Q: The target is a TOBE domain-containing protein from Echinicola.

Target sequence: MNQVEGQISGIQSSDHMSLVFLDLGNGIEFQSILLDTQESAHYLQKGNRVNILFKETELVLSKEKEINISLENQILASITEIKKGEILTRIRLKTVIGDLVALISTTSSNNMSLKVKEPILAMVKFNEVILSPL

Starting antibody Fv, numbered sequentially along each chain: VH: QVQLKESGPGLVAPSQSLSITCTVSGLSLSNHALNWVRQPPGKGLEWLGMIPYFGPTSYNSTLKSRLSISKDNSKSQIFLKMNSLQTIDDARYYCVRLDELDGTFRYWGQGTLVTVSA VL: QAVVTQESALTTSPGETVTLTCRSSTGAVTTGNYANWVQEKPDHLFTGLIGATSNRGPGVPARFSGSLIGDKAALTITGAQTEDEAIYFCALWFNSRWVFGGGTKLTVL

The predicted pose of the binder on its target:
Amino acid sequence: MNQVEGQISGIQSSDHMSLVFLDLGNGIEFQSILLDTQESAHYLQKGNRVNILFKETELVLSKEKEINISLENQILASITEIKKGEILTRIRLKTVIGDLVALISTTSSNNMSLKVKEPILAMVKFNEVILSPL
Amino acid sequence: QVQLKESGPGLVAPSQSLSITCTVSGLSLSNHALNWVRQPPGKGLEWLGMIPYFGPTSYNSTLKSRLSISKDNSKSQIFLKMNSLQTIDDARYYCVRLDELDGTFRYWGQGTLVTVSA
Amino acid sequence: QAVVTQESALTTSPGETVTLTCRSSTGAVTTGNYANWVQEKPDHLFTGLIGATSNRGPGVPARFSGSLIGDKAALTITGAQTEDEAIYFCALWFNSRWVFGGGTKLTVL
């Protein structure tokens, strides 16, 4: 489980859901979609700090630094470690906001020819991002 | 290669508005903000504001009432507007972008000099 | 509003180690302030040296290092050189805003 800390920079609510904008620092932003509102979850307030969580299996990697794709949350990283298993490969990533881990199929890792120190774009869809109070 | 170029009016009359355009070219960078910074003659750097890729803009708290930052993604352009200019607003204005990997203030335009004079 | 404070001027000699500091009016500087160091040389030549407290930019000489020392961010130049004579700005991140310090004029004699 990847975990970083950020600040709620904005909230857009409609009926029973909220789109939450998150400031991770250093100009890096994420979004999360929740089935909560400011009324149903009191921690959802602009300015509040929150834990931002997403699974290692939900972190998508691309060698293209720019991609027109519906993965809203994107951050450039450097590969620091590749641990290859028979089915799954664990990739450690250094980013400006901290370290992340991606868990991808070994077939994908081989086909992409991933290398340590290589820049790579890491992405996660907004519905795979979970928020929790500090 | 990321390149930034500011284009501004040069000379502005007091109490008028300033509009500066930053044109971005080269490798497009996601999830990084573009920053506006100015340097008055003989003085230090002053951060004016930031426009992120998709979230809300942020502004220098003392200048917020006079500032507006916007963008046109189709033209790769970012705009700075400042109202009610006075001589204290004389400065070289820069658009600045951080490096996505190391977080340094790496990419600077050449700056555009703005002088407020009657 | 947060105020970021730097030494106004420092003097060093070639080969010496010098440390520039960056203080926040709101309290101790942490990694969450993403301390940044920018070098200005004549004719408005700006170079981003350090980002996120300690990350050296590409092409930045290894003699430049960033850290947190006590309650402050610090830029250390180990073995200063004559070309390091410049103005050094720090910037700290405060909840959606950057704040620059006033800059330190470093003289290398």
């Amino acid at each position: 489980m990847n975990q970083v800390e950020g600040q709620i920079s904005g909230i857009q609510s409609s009926d029973h859901m909220s789109l939450v904008f998150l400031d991770l620092g250093n100009g890096i932003e994420f979004q999360s979609i929740l089935l909560d509102t400011q009324e149903s979850a009191h921690y959802l307030q602009k300015g509040n700090r929150v834990n931002i969580l997403f699974k290692e299996t939900e972190l998508v990697l691309s060698k293209e630094k720019e991609i027109n794709i519906s993965l809203e949350n994107q951050i450039l990283a450097s590969i620091t470690e590749i641990k290859k298993g028979e089915i799954l490969t664990r990739i450690r990533l250094k980013t400006v906001i901290g370290d992340l881990v991606a868990l991808i199929s070994t077939t994908s890792s081989n086909n992409m020819s991933l290398k340590v120190k290589e820049p790579i774009l890491a992405m996660v869809k907004f519905n795979e991002v979970i928020l929790s109070p500090l | 290669q990321v390149q930034l170029k500011e284009s501004g009016p040069g000379l502005v009359a007091p109490s008028q508005s300033l509009s500066i355009t930053c044109t971005v070219s080269g490798l497009s960078l996601s999830n990084h903000a573009l920053n506006w910074v100015r340097q008055p003659p003989g003085k230090g750097l002053e951060w004016l504001g930031m426009i992120p890729y998709f979230g809300p803009t942020s502004y220098n708290s003392t200048l917020k009432s006079r500032l507006s930052i916007s963008k046109d993604n189709s033209k790769s352009q970012i705009f700075l507007k400042m109202n009610s200019l006075q001589t204290i607003d004389d400065a070289r204005y820069y658009c600045v972008r951080l490096d996505e990997l190391d977080g340094t203030f790496r990419y600077w335009g050449q700056g555009t000099l703005v002088t407020v004079s009657a | 509003q947060a105020v970021v404070t730097q030494e106004s001027a420092l003097t060093t000699s070639p080969g010496e180690t010098v440390t520039l500091t960056c203080r926040s009016s709101t309290g101790a500087v942490t990694t969450g302030n993403y301390a940044n160091w920018v070098q200005e040389k004549p004719d408005h030549l700006f170079t981003g040296l350090i980002g996120a407290t300690s990350n050296r930019g590409p092409g930045v000489p290894a003699r430049f290092s960033g850290s947190l020392i006590g309650d402050k961010a610090a830029l250390t130049i180990t073995g200063a050189q004559t070309e390091d004579e410049a103005i050094y700005f720090c910037a700290l991140w405060f909840n959606s805003r950057w704040v620059f310090g006033g800059g330190t004029k470093l003289t290398v004699l």

All structures and changes in binding here are predictions, not measurements.

What do heavy-chain F54N and light-chain W93P do together?

A: F54, in CDR-H2, lies against target F21, E29, F30 and Q31, while W93, in CDR-L3, rests on target G25. The candidate scores below the starting design. N54 has only a backbone hydrogen bond to E29, and P93 makes no lasting contact. Losing aromatic surface probably costs more than new hydrogen bonds from light-chain S96 repay. Neither mutation is kept.

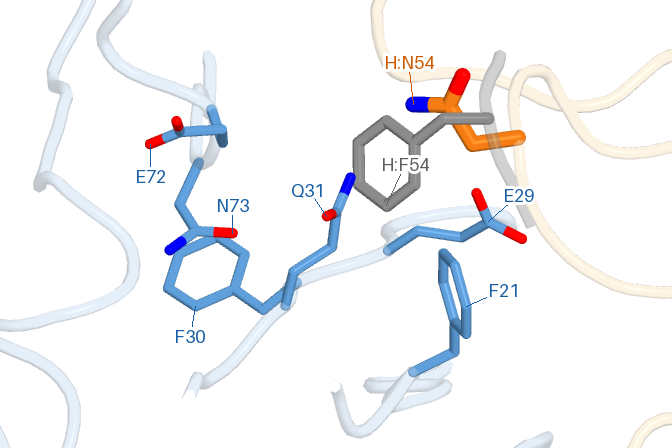
Heavy-chain F54N near target F21, E29, F30 and Q31, with the old side chain gray, the new one orange and target residues blue. Here and below, any dashes link polar atoms that lie close in one sampled model; the text goes by what most predictions agree on, which may be fewer bonds.

Q: What about heavy-chain N31V?

A: N31, in CDR-H1, only grazes target Q74. The mutation is predicted to be neutral. Valine finds no stable contact, so little seems lost or gained, and the starting design remains the parent.

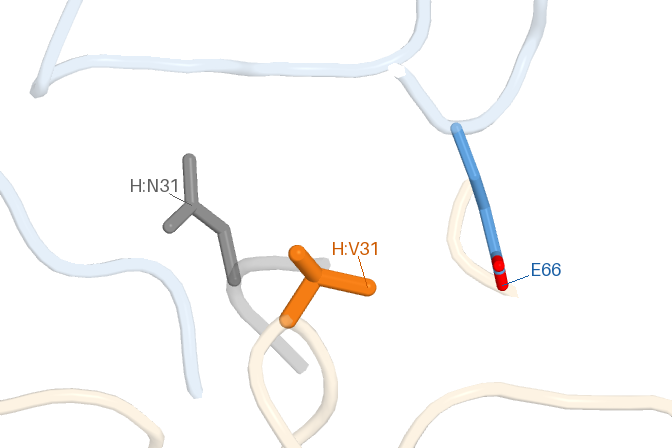
Heavy-chain N31V near target E66, with the old binder overlaid on the new pose.

Q: And heavy-chain N31F?

A: This replaces the same asparagine at the edge of target Q74, and the candidate is expected to be a stronger binder. The ring lies along the target loop of E66, I67 and N68, probably bridging a gap that valine is too short to cross. Heavy-chain A33 and Y53 also gain contacts, with target G27 and E29 respectively. This becomes the parent.

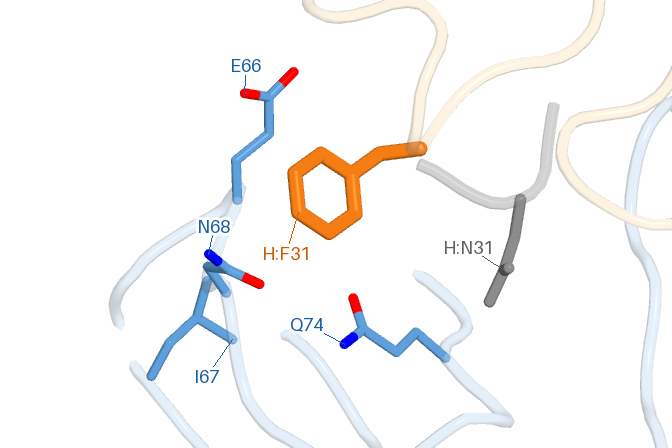
Heavy-chain N31F near target E66, I67, N68 and Q74, with the old binder overlaid on the new pose.

Q: How does heavy-chain L27G with Y53K compare?

A: L27, in CDR-H1, brushes target E66. Y53, in CDR-H2, rests on target E29 and hydrogen-bonds with it. The pair scores above the parent. G27 stays marginal, and K53 only skims target E29, E72 and Q74, so direct contacts explain little. A positive charge may suit the nearby glutamates, and heavy-chain L101 now reaches target P119, but neither mutation can be credited alone. Both are carried forward.

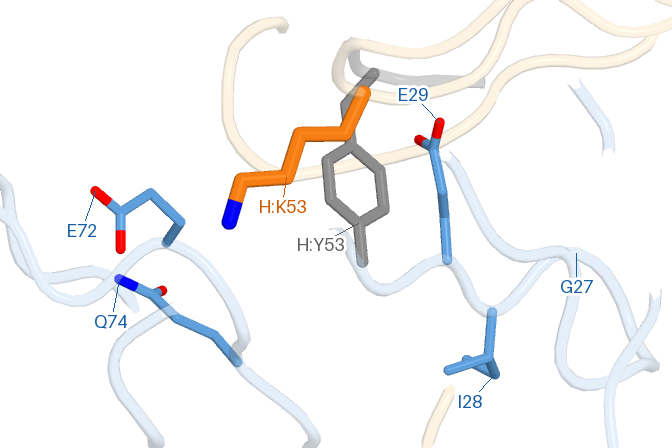
Heavy-chain Y53K near target E29, E72 and Q74.

Q: What happens with heavy-chain P52G and P56I?

A: In CDR-H2, P52 sits against target E29, and P56 against target S9, G10 and F21. Together the mutations are predicted to be helpful. G52 hardly meets E29, while I56 covers S9 and F21. Heavy-chain F31 gains contact with target Q74, and K53 hydrogen-bonds to that residue's backbone, although heavy-chain F54 and G55 lose backbone bonds to E29. Removing the prolines may let the loop settle differently, with isoleucine offering a nonpolar partner for F21. Both join the parent.

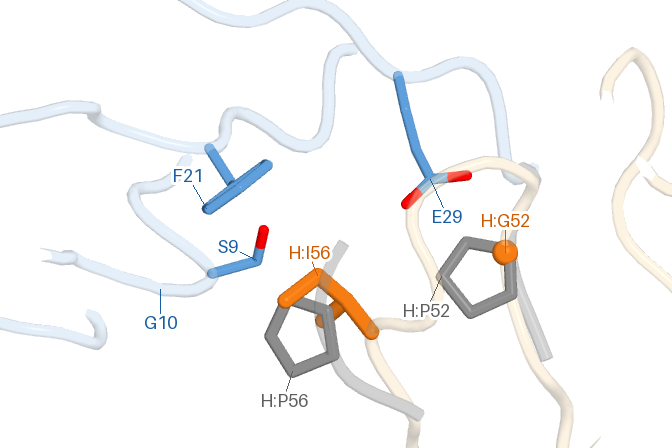
Heavy-chain P52G and P56I near target S9, G10, F21 and E29.

Q: What if heavy-chain position 31 changes again, through F31K?

A: The ring currently contacts target E66, I67 and Q74. Predicted binding is about unchanged. Lysine hydrogen-bonds to the backbone of I67, which may make up for the lost ring contacts. Together with the valine result, this suggests that reach matters more here than aromaticity. F31 stays.

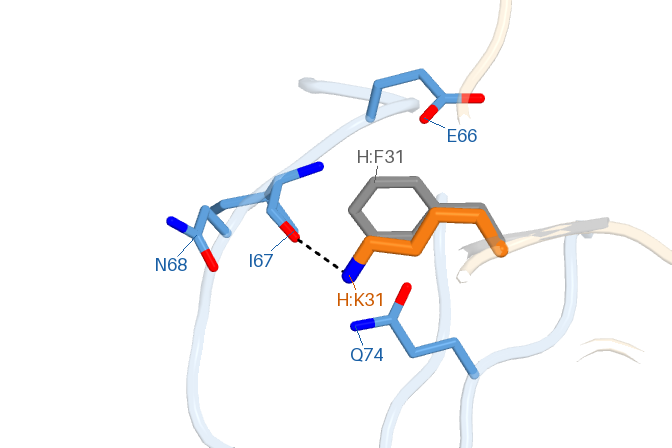
Heavy-chain F31K near target E66, I67, N68 and Q74.

Q: How do heavy-chain G52E and G103N fare?

A: G52 only grazes target E29, and G103, in CDR-H3, lightly meets target N26 and V96. The candidate scores far below the parent. E52 presses against target G27 and E29, bringing its negative charge close to both D23 and E29. N103 hydrogen-bonds to N26 and contacts V96, but light-chain bonds to target K94 and Q7 disappear. Charge repulsion is a likely cause, and crowding at position 103 may contribute. Both glycines stay.

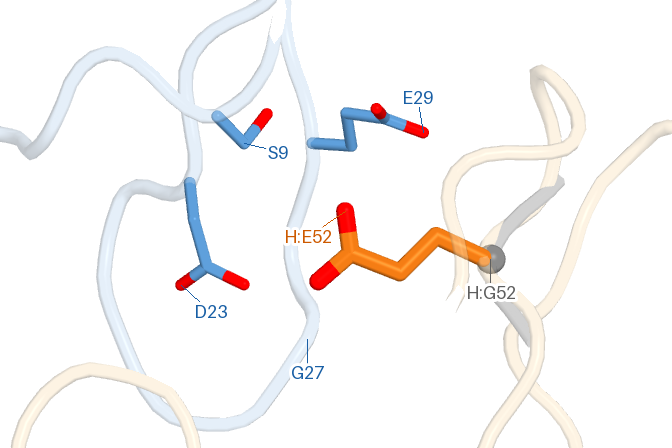
Heavy-chain G52E near target D23, G27 and E29.

Q: What about heavy-chain E100L with L101V?

A: Both are in CDR-H3, where E100 brushes target L76 and V96, and L101 spreads over target L76, A77, S78 and P119. A weaker binder is expected. L100 gains a firmer contact with L76, but V101 retains only L76. The shorter valine probably gives up more surface than the new leucine supplies. The parent is retained.

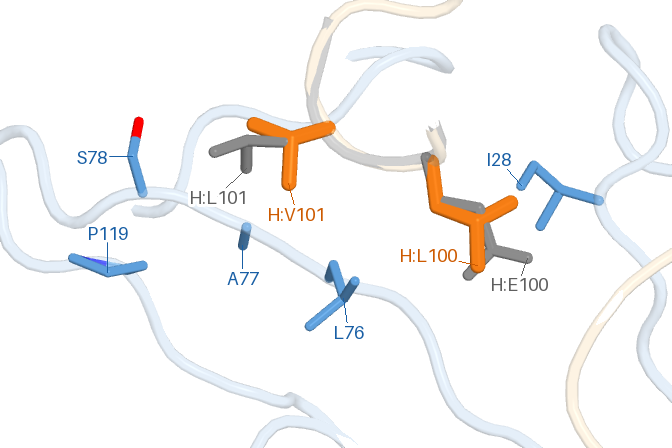
Heavy-chain E100L and L101V near target L76, A77, S78 and P119.

Q: And heavy-chain F31D combined with light-chain Y34A?

A: F31 lies against target E66, I67 and Q74. Y34, in CDR-L1, hydrogen-bonds to the backbone of target L24 and rests against G25, N26 and I97. The combination is predicted to be harmful. D31 puts a negative charge beside E66, and A34 keeps just a faint contact with N26. Either the repulsion or the missing tyrosine could explain the drop, and neither mutation is kept.

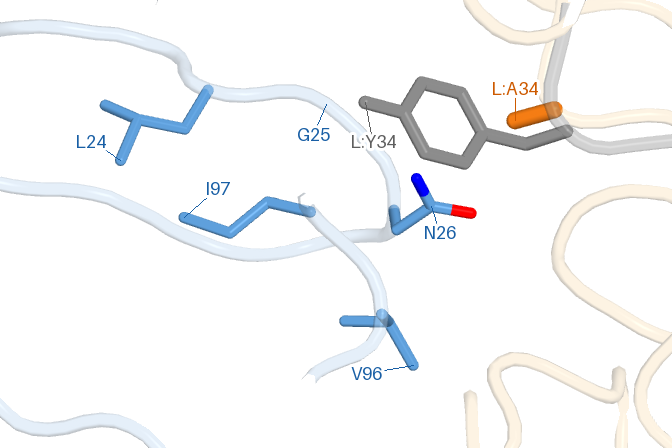
Light-chain Y34A near target L24, G25, N26 and I97.

Q: What does heavy-chain F54W do?

A: In this parent, F54 covers target F21, E29, F30, Q31 and E72. The candidate scores level with it. Tryptophan meets the same residues, suggesting that the patch accepts a larger ring but offers it nothing extra. F54 remains.

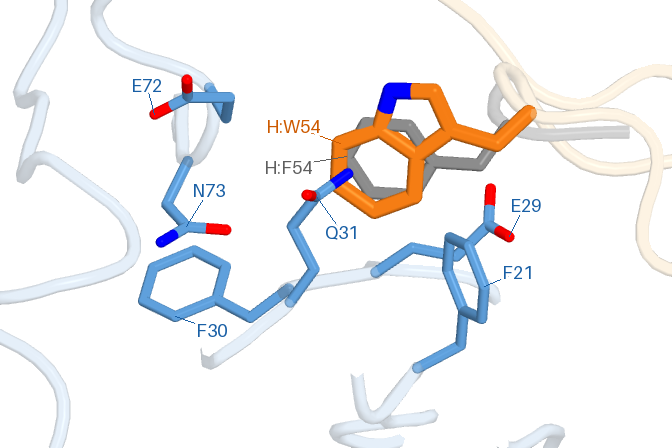
Heavy-chain F54W near target F21, E29, F30, Q31 and E72.

Q: How do light-chain Y34T and S96G compare with the parent?

A: Y34 bonds to the target L24 backbone and contacts G25, N26 and I97, while S96, in CDR-L3, hydrogen-bonds to target Q7 and D23. This candidate is expected to bind more weakly. T34 reaches only N26, and G96 scarcely meets its former partners. Light-chain W93 and W98 also lose contact with N26. The lost hydrogen bonds and ring contacts probably both matter, and the parent stays.

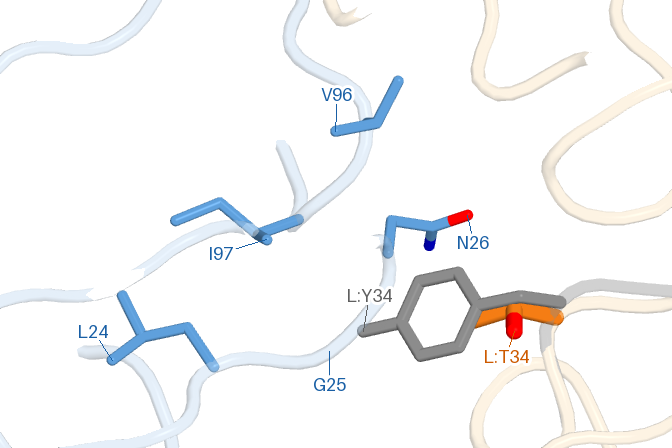
Light-chain Y34T near target L24, G25, N26 and I97.

Q: What about heavy-chain G103Y with light-chain Y34L?

A: G103 sits just within reach of target N26 and V96, and Y34 spans target L24, G25, N26 and I97. The pair is predicted to be very harmful. Y103 bonds to the N26 backbone and contacts target N26, I28 and V96. L34 keeps G25 and N26 but loses I97 and the L24 bond. As in the G103N candidate, light-chain bonds to target K94 and Q7 vanish, hinting that a side chain at 103 pushes the light chain out of place. Neither mutation is isolated, and both are dropped.

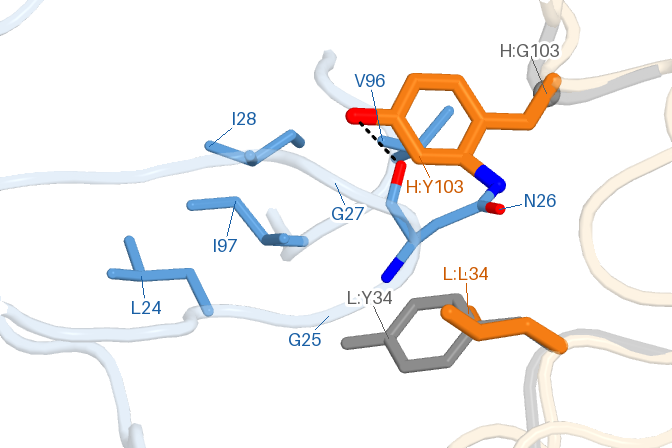
Heavy-chain G103Y and light-chain Y34L near target L24, G25, N26, I28, V96 and I97.

Q: What is the effect of light-chain N55S?

A: N55, in CDR-L2, hydrogen-bonds to target K94. The mutation is predicted to be harmless, with no gain either. Serine hardly reaches K94, so this bond appears to contribute little, and its loss alone is unlikely to explain the large drops above. N55 stays.

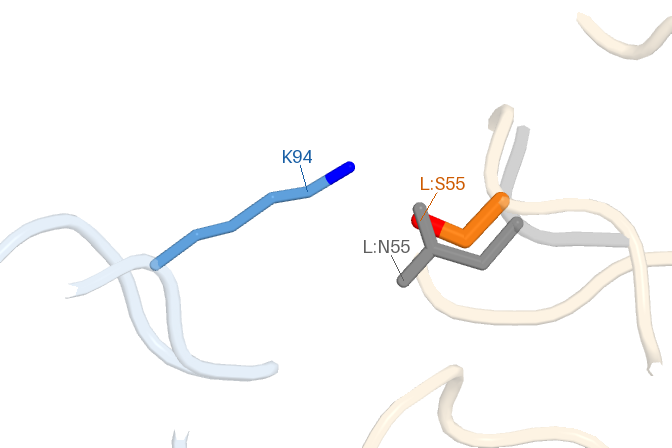
Light-chain N55S near target K94.

Q: And heavy-chain E100M with light-chain A52F?

A: E100 skims target L76 and V96, and A52, in CDR-L2, just meets V96. The candidate is expected to be a much weaker binder. M100 contacts target I28, I75 and L76, and F52 lies against V96, yet light-chain Y34 loses target I97 and W93 loses target N26. The added bulk may unseat these neighbours, though the contacts do not fully explain so large a drop. The parent is unchanged.

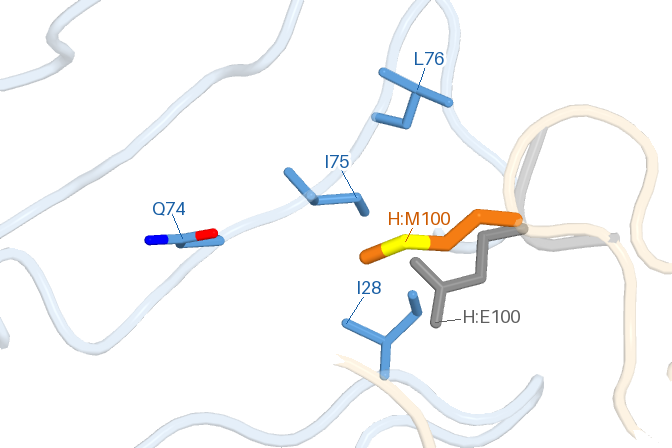
Heavy-chain E100M near target I28, I75 and L76.

Q: What happens with heavy-chain A33S and light-chain N95P?

A: A33, in CDR-H1, grazes target G27, and N95, in CDR-L3, rests on target Q7. The candidate scores about the same as the parent. S33 hydrogen-bonds to target E29 and the G27 backbone, P95 still meets Q7, and light-chain W93 loses target N26. The new bonds may merely replace bonds to water, or gains and losses may cancel. Neither mutation is adopted.

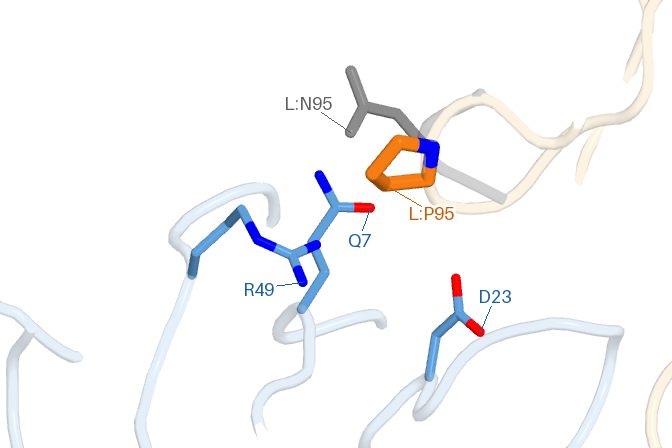
Light-chain N95P near target Q7, D23 and R49.

Q: Which design comes out best overall?

A: It is the parent carrying heavy-chain L27G, N31F, P52G, Y53K and P56I, with the light chain unchanged. It scores far above the start, and its interface is predicted with confidence.

Its sequence is: VH: QVQLKESGPGLVAPSQSLSITCTVSGGSLSFHALNWVRQPPGKGLEWLGMIGKFGITSYNSTLKSRLSISKDNSKSQIFLKMNSLQTIDDARYYCVRLDELDGTFRYWGQGTLVTVSA VL: QAVVTQESALTTSPGETVTLTCRSSTGAVTTGNYANWVQEKPDHLFTGLIGATSNRGPGVPARFSGSLIGDKAALTITGAQTEDEAIYFCALWFNSRWVFGGGTKLTVL

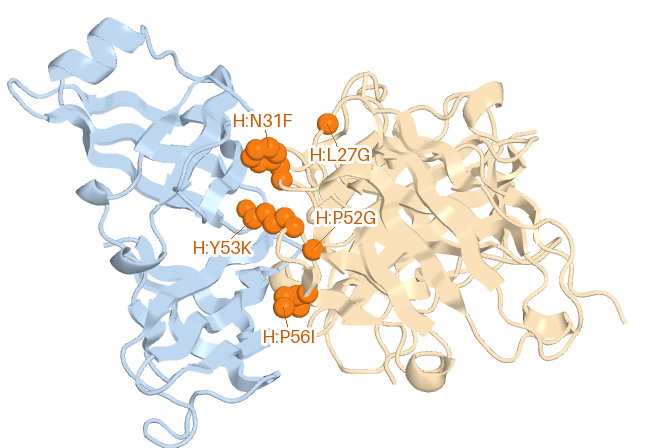
The whole final complex, with the target pale blue, the binder pale orange and side chains that differ from the start as orange spheres.

Q: What does this target want from a binder?

A: On the heavy chain, the predictions favor a long side chain at 31, phenylalanine or lysine, to reach the target's E66–I67 loop. They favor an aromatic ring at 54 over target F21 and E29–Q31, and leucine at 101 across target L76–S78 and P119. G27 with K53, and G52 with I56, are favored as pairs, with K53 near the target's glutamates and I56 against its F21.

On the light chain, they favor keeping Y34 and W93 around the target's G25–N26 turn, and S96 for hydrogen bonds to target Q7 and D23. The bond from light-chain N55 to target K94 appears dispensable.

They disfavor acidic residues at heavy-chain 31 and 52, which face acidic target residues, and added bulk at heavy-chain 103 or light-chain 52, beside target V96. Nonpolar replacements for heavy-chain E100 also fare poorly despite their extra contacts. These warnings, like the case for keeping heavy-chain L101 and light-chain Y34, W93 and S96, come from paired mutations, so the share of each position remains an inference.